The binder covered a mostly helical face of its target, a four-helix bundle protein from Bacteroidota. This surface joined the target's first helix to a middle stretch containing a short loop and to the end of its last helix, with hydrophobic side chains set among lysines and other polar groups.

Target sequence: MEKIEFIKQFKNRTKKLSVDIILMYNTLKKTEATKVIGYQIIKSATSTAANYRASCISRSKKEFYSKISITVEEADETVFWLEILRDSELASRKIIDPLLKEAEEIVKVVSKARKNTSFD

The starting design, a 90-residue minibinder: GLEDLTEEELWDRFFRLNERLRDLAAAEIAAGGSEETMEEALTLGYAFLLYPPDEIAEYIEQFKSEYPKLAETAEQMRQAMKEINKKRAQ

Predicted structure:
Amino acid sequence: MEKIEFIKQFKNRTKKLSVDIILMYNTLKKTEATKVIGYQIIKSATSTAANYRASCISRSKKEFYSKISITVEEADETVFWLEILRDSELASRKIIDPLLKEAEEIVKVVSKARKNTSFD
Amino acid sequence: GLEDLTEEELWDRFFRLNERLRDLAAAEIAAGGSEETMEEALTLGYAFLLYPPDEIAEYIEQFKSEYPKLAETAEQMRQAMKEINKKRAQ
């Protein structure tokens, strides 16, 4: 039941990613660049978690698709900002690489859920 | 049978069954049941959106003895999703 256990933990994983990103931001040197990126990534990561949770209580295909689509967009944006931190060297790769791997996995999962409920 | 329903009707059925699953879980918690166990049962609704229904069948079985209404509802969801998948493959 590896797949079912993964799904059981997924709400916690999206929340944990948000927390881990906040903790990562606290370790960064505060410059105009890191402040701008920090605001954006914390917003997208927490939105990912919140909209995923909303999708879990959807009452229709349309409602689910709407919430999961936002989740996909915000998760993908989180991946983007992590890549920016990595490529600009504003955060160490030791800290970023596990966050990026987790964010990419989240995108994969929610993209599949969106595809499975797409309209034609 | 389910094969006579449109894909839209099958999706409506799936989400109504998921709401019933949530209602059954809430009633069990209100009766003093385990919140953790009911959260596991509610995971079934979302699992059908990610994995083939046949891969979920054995997970449904863990609820049959103690929570037969939950298990029956989840099995109905599984059958609806199987038919949805057939129609989408056509």
């Amino acid at each position: 039941m590896e797949k079912i256990e993964f799904i059981k933990q997924f709400k916690n994983r999206t929340k944990k990613l948000s927390v881990d990103i906040i903790l990562m931001y606290n370790t960064l040197k505060k410059t105009e660049a890191t402040k701008v990126i920090g605001y954006q990534i914390i917003k997208s990561a927490t939105s990912t978690a919140a909209n995923y949770r909303a999708s879990c209580i959807s009452r229709s295909k349309k409602e689910f698709y709407s919430k999961i689509s936002i989740t996909v967009e915000e998760a993908d944006e989180t991946v983007f900002w992590l890549e920016i931190l990595r490529d600009s060297e504003l955060a160490s790769r030791k800290i970023i690489d596990p966050l990026l791997k987790e964010a990419e996995e989240i995108v994969k999962v929610v993209s599949k859920a969106r595809k499975n409920t797409s309209f034609d | 049978g389910l094969e006579d329903l449109t894909e839209e009707e099958l999706w409506d059925r799936f989400f109504r069954l998921n709401e019933r699953l949530r209602d059954l879980a809430a009633a069990e918690i209100a009766a003093g049941g385990s919140e953790e166990t009911m959260e596991e049962a509610l995971t079934l609704g979302y699992a059908f959106l990610l994995y083939p229904p046949d891969e979920i069948a054995e997970y449904i079985e863990q609820f049959k003895s103690e929570y037969p209404k939950l298990a029956e509802t989840a099995e109905q969801m599984r059958q609806a999703m199987k038919e949805i998948n057939k129609k989408r493959a056509q």

All complexes here were modeled, so structures and binding outcomes alike are predictions rather than measurements. Each variant made one swap in the best design so far.

## Histidine in place of Leu49

Leu49, on the binder's second helix, rested against the target's Phe64 and made a backbone hydrogen bond to Asn116. The predicted verdict on histidine was a gain, and the swap was kept.

His49 preserved both interactions and also reached the target's Ala113 and Thr117, while the binder's Tyr46 picked up target Ile7. Fuller coverage of the target's last helix probably helped.

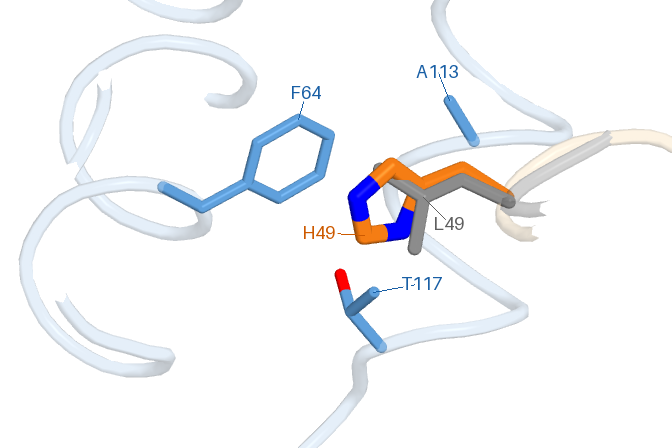
Histidine (orange) in place of the binder's Leu49 (gray), with target residues Phe64, Ala113 and Thr117 in blue. Only one of the repeated predictions is pictured each time, with dashes for its possible hydrogen bonds; the discussion ignores those that don't recur across predictions.

## Tyrosine in place of Ala47

Ala47, also on the second helix, only grazed the target's Ile4 and Ile7. When tyrosine went in, predicted affinity fell, so alanine stayed.

The ring settled against Ile4, but the binder's Tyr46 lost Ile7 and its Glu36 lost a salt bridge to target Lys8. A large side chain here may have disturbed its neighbors' fit.

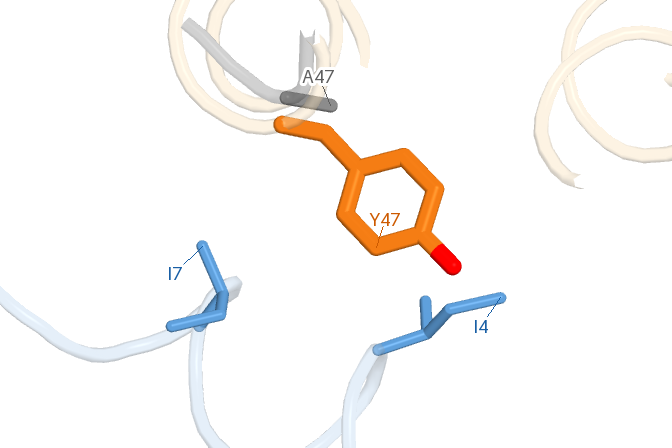
Tyrosine in place of Ala47, beside the target's Ile4 and Ile7.

## Tryptophan in place of Phe15

Phe15, on the binder's first helix, lay across the target's Arg59, Ser60, Lys61 and Phe64. Tryptophan seemed to hurt modeled binding badly and was dropped.

The larger ring kept those partners and added Ser58, and the binder's Arg22 hydrogen-bonded to the backbone of target Cys56. However, salt bridges to the target's Lys8 and Lys11 disappeared, along with a hydrogen bond to Met1. In this design, accommodating the ring may have loosened the hold on the target's first helix.

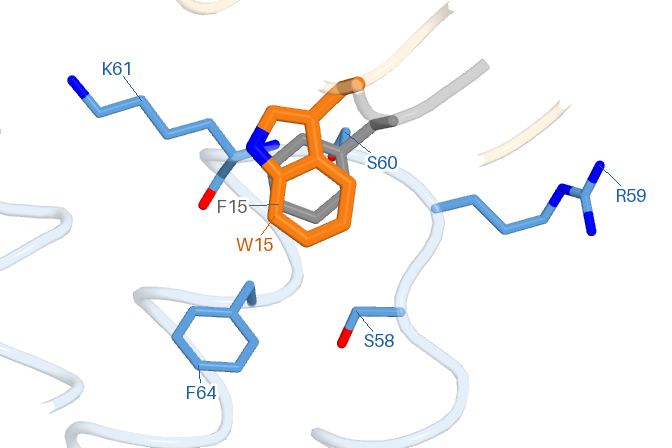
Tryptophan in place of Phe15, with the target's Ser58 through Lys61 and Phe64.

## Phenylalanine in place of Tyr59

Tyr59, on the binder's third helix, touched the target's Met1 and Ile4 and hydrogen-bonded to the Met1 backbone. Phenylalanine was modeled here and appeared to impair binding, so tyrosine remained.

Phe59 held on to Ile4 alone. The two side chains differ only by a hydroxyl, which probably helped secure the start of the target chain.

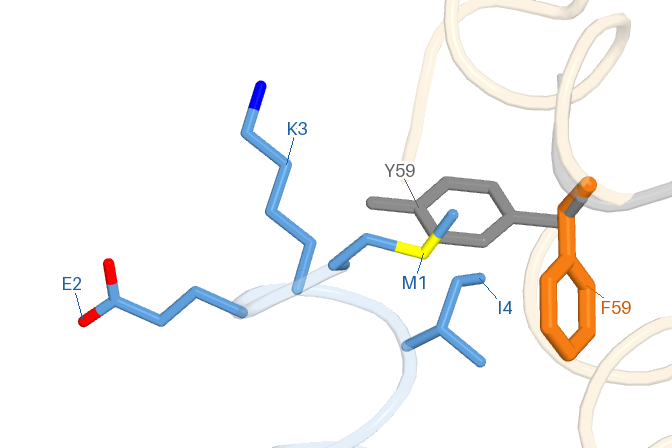
Phenylalanine in place of Tyr59, near the target's Met1 through Ile4.

## Methionine in place of Tyr46

From the binder's second helix, Tyr46 contacted the target's Ile7, Tyr52, Cys56 and Phe64. Methionine came out as a computed gain and joined His49 in the best design so far.

Met46 kept Ile7, Tyr52 and Phe64 but gave up Cys56, and the binder's Glu36 lost its salt bridge to target Lys8. The contacts alone did not explain the improvement, though a flexible, nonpolar chain may have suited this hydrophobic patch better than a rigid ring.

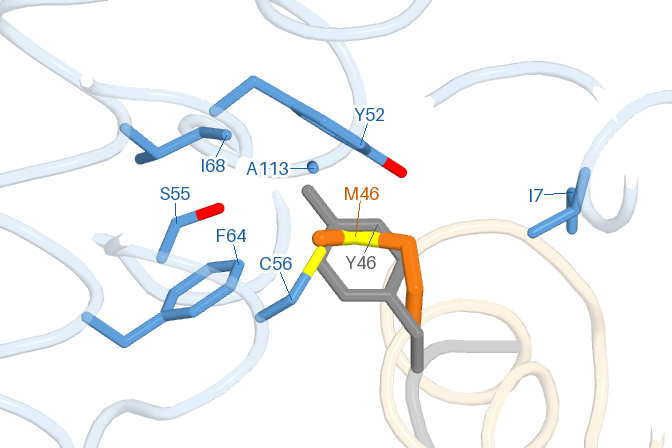
Methionine in place of Tyr46, among target residues including Ile7, Tyr52, Cys56 and Phe64.

## Tryptophan in place of Phe15, alongside Met46

With Met46 present, the binder's Phe15 touched the target's Ser58 as well as its earlier partners. Putting tryptophan into this design lowered predicted affinity, and phenylalanine stayed.

Trp15 reached nothing new. The binder's Arg22 gained hydrogen bonds to the target backbone and its Met46 met Cys56, but its Glu7 lost a salt bridge to target Lys61. These mixed changes offered no clear cause.

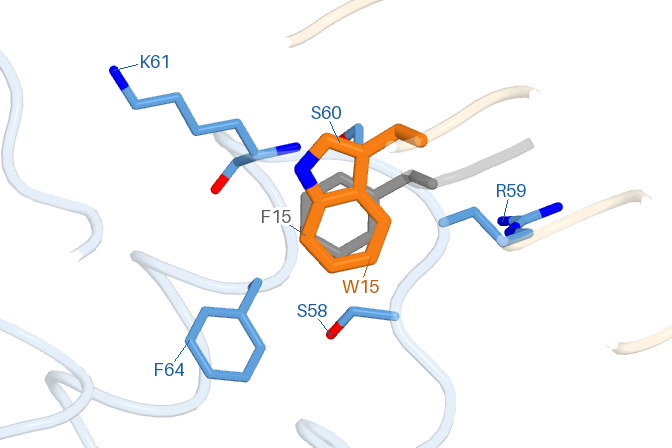
Tryptophan in place of Phe15, next to the target's Ser58, Arg59, Ser60, Lys61 and Phe64.

## Isoleucine in place of His49

The binder's His49 sat against the target's Phe64, Ala113 and Thr117, with a backbone hydrogen bond to Asn116. Isoleucine seemed to help predicted binding, and it was carried forward with Met46.

Ile49 had the same partners, while the binder's Arg88 added a hydrogen bond to the backbone of target Lys115. A compact, branched hydrocarbon plausibly matched this largely nonpolar spot better than histidine, whose ring nitrogens are costly to shield from water.

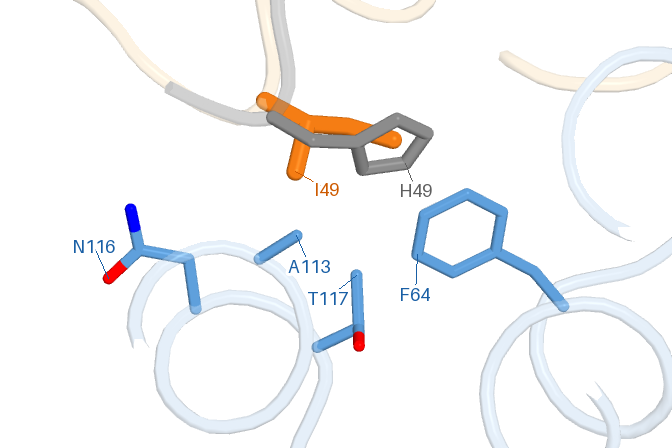
Isoleucine in place of His49, with the target's Phe64, Ala113, Asn116 and Thr117.

## Asparagine in place of Leu50

Leu50, at the end of the binder's second helix, nestled among the target's Ile7, Val109, Lys112 and Ala113. Modeling asparagine there suggested weaker binding, and the variant was set aside.

Asn50 kept Ala113 and a backbone hydrogen bond to Lys112, and it bonded to the backbone of Val109. It lost the rest of leucine's packing, and the binder's Met46 and Ile49 also shed partners. The added hydrogen bond probably could not repay the lost hydrophobic contact.

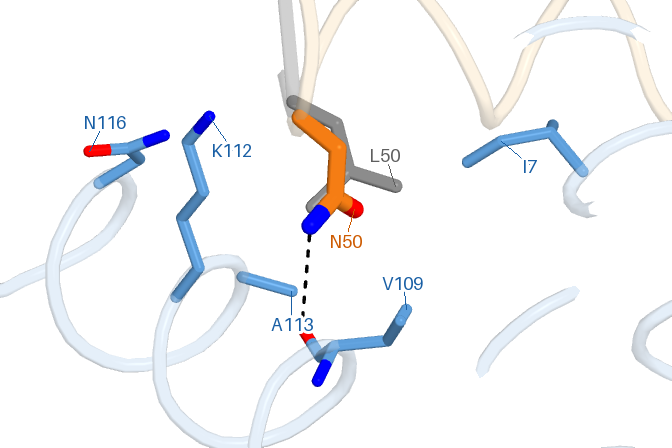
Asparagine in place of Leu50, among the target's Ile7, Val109, Lys112, Ala113 and Asn116.

## Leucine in place of Thr43

Thr43, on the binder's second helix, leaned on the target's Ile7 and Lys8. The prediction for leucine was a loss, so threonine was retained.

Leu43 touched the same residues, and the binder's Glu55 gained packing against target Lys3. Nothing in those contacts accounted for the decline.

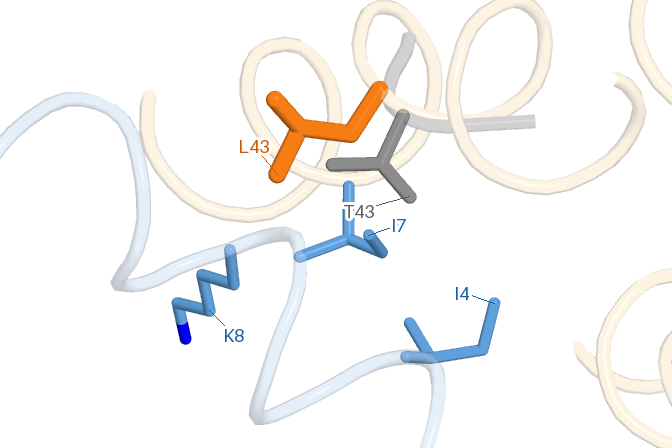
Leucine in place of Thr43, beside the target's Ile4, Ile7 and Lys8.

## Tryptophan in place of Ile49

The binder's Ile49 occupied the spot formed by the target's Phe64, Ala113 and Thr117. With tryptophan there, predicted affinity fell sharply, and isoleucine kept its place.

Trp49 retained those contacts and pressed against Asn116 too. Despite some gains elsewhere, the binder's Trp11, Met46 and Arg88 lost their respective links to target Thr117, Ile7 and Lys115. The double ring was probably too bulky to fit without displacing its neighbors.

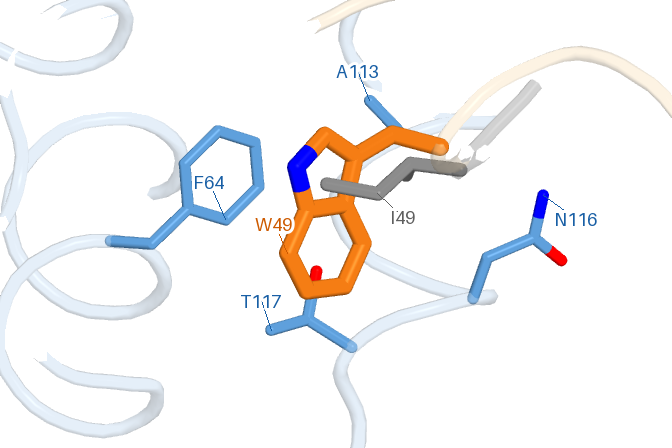
Tryptophan in place of Ile49, with the target's Phe64, Ala113, Asn116 and Thr117.

## Lysine in place of Arg88

Arg88, on the binder's fourth helix, hydrogen-bonded to the target's Ser118 and the Lys115 backbone, while lying near the positive charge of Lys61. Lysine seemed to make little difference to computed binding and was not adopted.

Lys88 bonded to the backbone of target Asn116 instead and avoided Lys61. The binder's Arg22 gained hydrogen bonds as its Glu7 lost a salt bridge, so the changes may have roughly canceled.

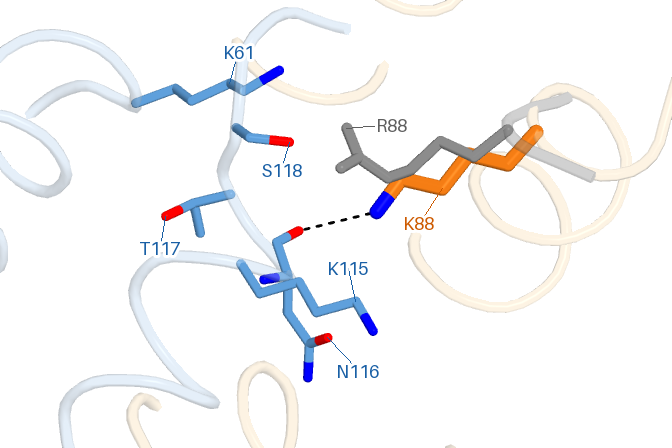
Lysine in place of Arg88, with the target's Lys61 and Lys115 through Ser118.

## Glutamine in place of Phe15

In the best design so far, Phe15 covered the target's Arg59, Ser60, Lys61 and Phe64. The modeled glutamine variant appeared to bind less well and was discarded.

Gln15 reached only Arg59 and Ser60. Losing the ring's contact with Lys61 and Phe64 likely outweighed a new hydrogen bond from the binder's Arg22 to the backbone of target Cys56.

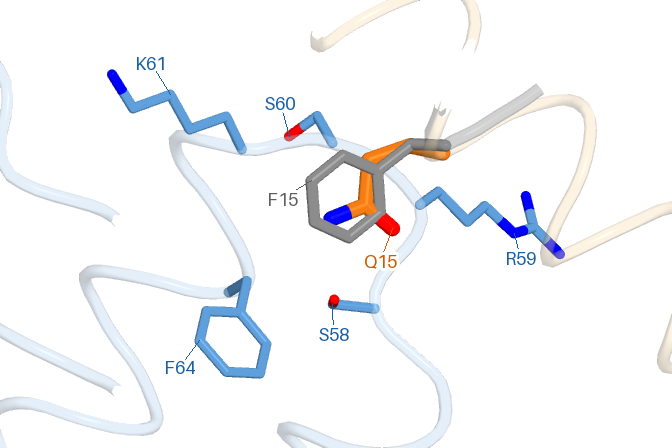
Glutamine in place of Phe15, near the target's Ser58 through Lys61 and Phe64.

## Tryptophan in place of Phe15, alongside Met46 and Ile49

Tryptophan again replaced the ring that spanned the target's Arg59 through Lys61 and Phe64, now in a binder carrying Ile49. The computed verdict was neutral, and Phe15 stayed.

Trp15 added target Ser58, and the binder's Arg22 bonded to the backbones of Cys56 and Ser58. Unlike the earlier tryptophan variants, this one lost no salt bridges, suggesting that the larger ring's cost depended on the surrounding design.

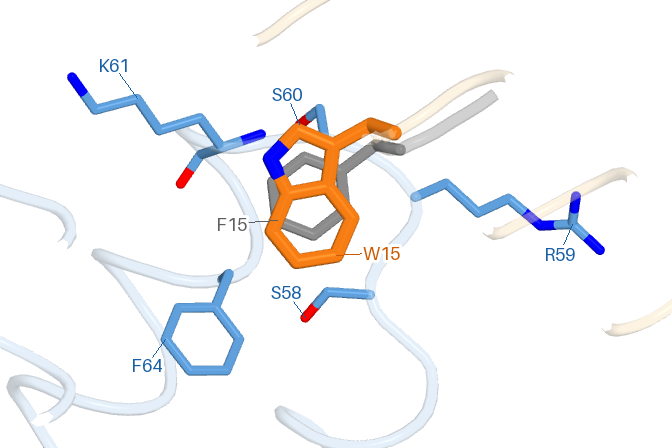
Tryptophan in place of Phe15, shown with target residues Ser58 through Lys61 and Phe64.

## Lysine in place of Gln62

Gln62, on the binder's third helix, made only glancing contact with the target's Met1. When lysine took its place, predicted affinity held about level, and the swap was not kept.

Lys62 found no lasting partner on the target. The position was probably too peripheral for this change to matter.

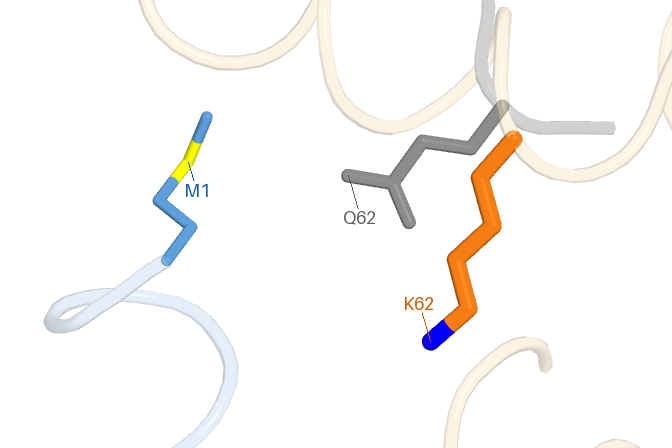
Lysine in place of Gln62, with the target's Met1.

## Glutamate in place of Ala47

The binder's small Ala47 lay just within reach of the target's Ile4 and Ile7. Glutamate seemed to do severe harm to predicted binding and was rejected.

The binder shifted on the target, with Glu47 meeting Gln9 and hydrogen-bonding to the backbone of Phe10. The binder's Thr43 left target Ile7 and Lys8, and its Glu40 lost a salt bridge to Lys8. As with tyrosine, there may have been too little room, and a charge beside two isoleucines likely made matters worse.

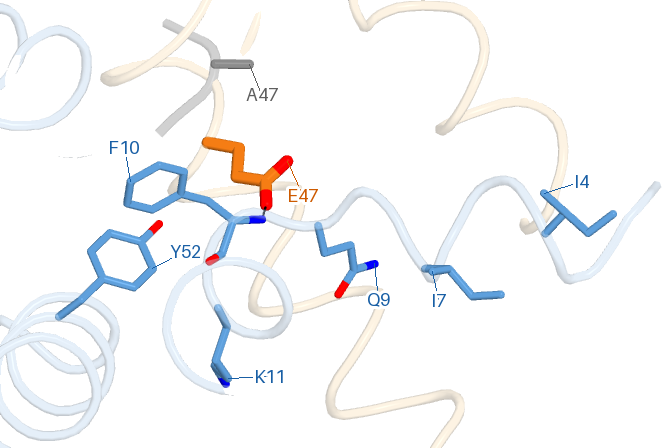
Glutamate in place of Ala47, with target residues including Ile4, Ile7, Gln9 and Phe10.

## Arginine in place of Glu19

Glu19, on the binder's first helix, formed a salt bridge with the target's Arg59. In the model, reversing its charge with arginine appeared to leave binding largely unaffected, and glutamate remained.

Arg19 lay against Arg59 and hydrogen-bonded to its backbone, while the binder's Arg22 bonded to the backbone of target Ser58. These additions may have offset the repulsion and the lost salt bridges, both Glu19's and the one between binder Glu7 and target Lys61.

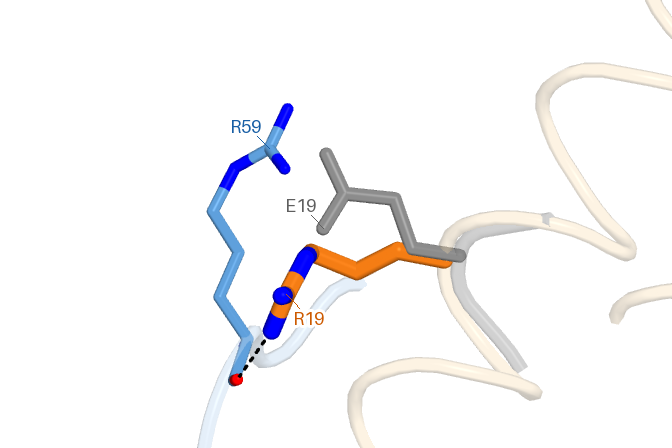
Arginine in place of Glu19, beside the target's Arg59.

## What this target wants from a binder

The best design overall carried methionine in place of Tyr46 and isoleucine in place of Leu49. It was predicted to bind far better than the starting design, and its interface was modeled with confidence.

Final sequence: GLEDLTEEELWDRFFRLNERLRDLAAAEIAAGGSEETMEEALTLGMAFILYPPDEIAEYIEQFKSEYPKLAETAEQMRQAMKEINKKRAQ

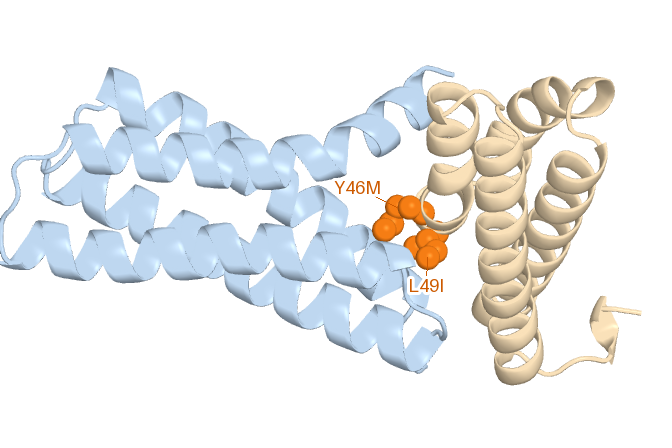
The whole final complex, with the target in pale blue, the binder in pale orange and the changed side chains, Met46 and Ile49, as orange spheres.

The predictions favored medium-sized hydrophobic side chains on the binder's second helix: methionine at 46 against the target's Ile7, Tyr52 and Phe64, isoleucine at 49 against Phe64, Ala113 and Thr117, and leucine at 50 between the target's first and last helices. On either side, they favored phenylalanine at binder position 15, reaching from the target's loop to Phe64, and tyrosine at 59, with its hydroxyl available to the start of the target chain. Binder glutamates paired with the surrounding positive charges, although the swaps tried at polar positions 19, 62 and 88 changed little.

The models argued against extra bulk or a negative charge at binder position 47, tryptophan at 49, polar amides at 15 and 50, and leucine in place of Thr43. Tryptophan at 15 was neutral at best. Touching more of the target was no guarantee of better predicted binding, and the favored side chains seemed to be those that fit their own patch without crowding their neighbors.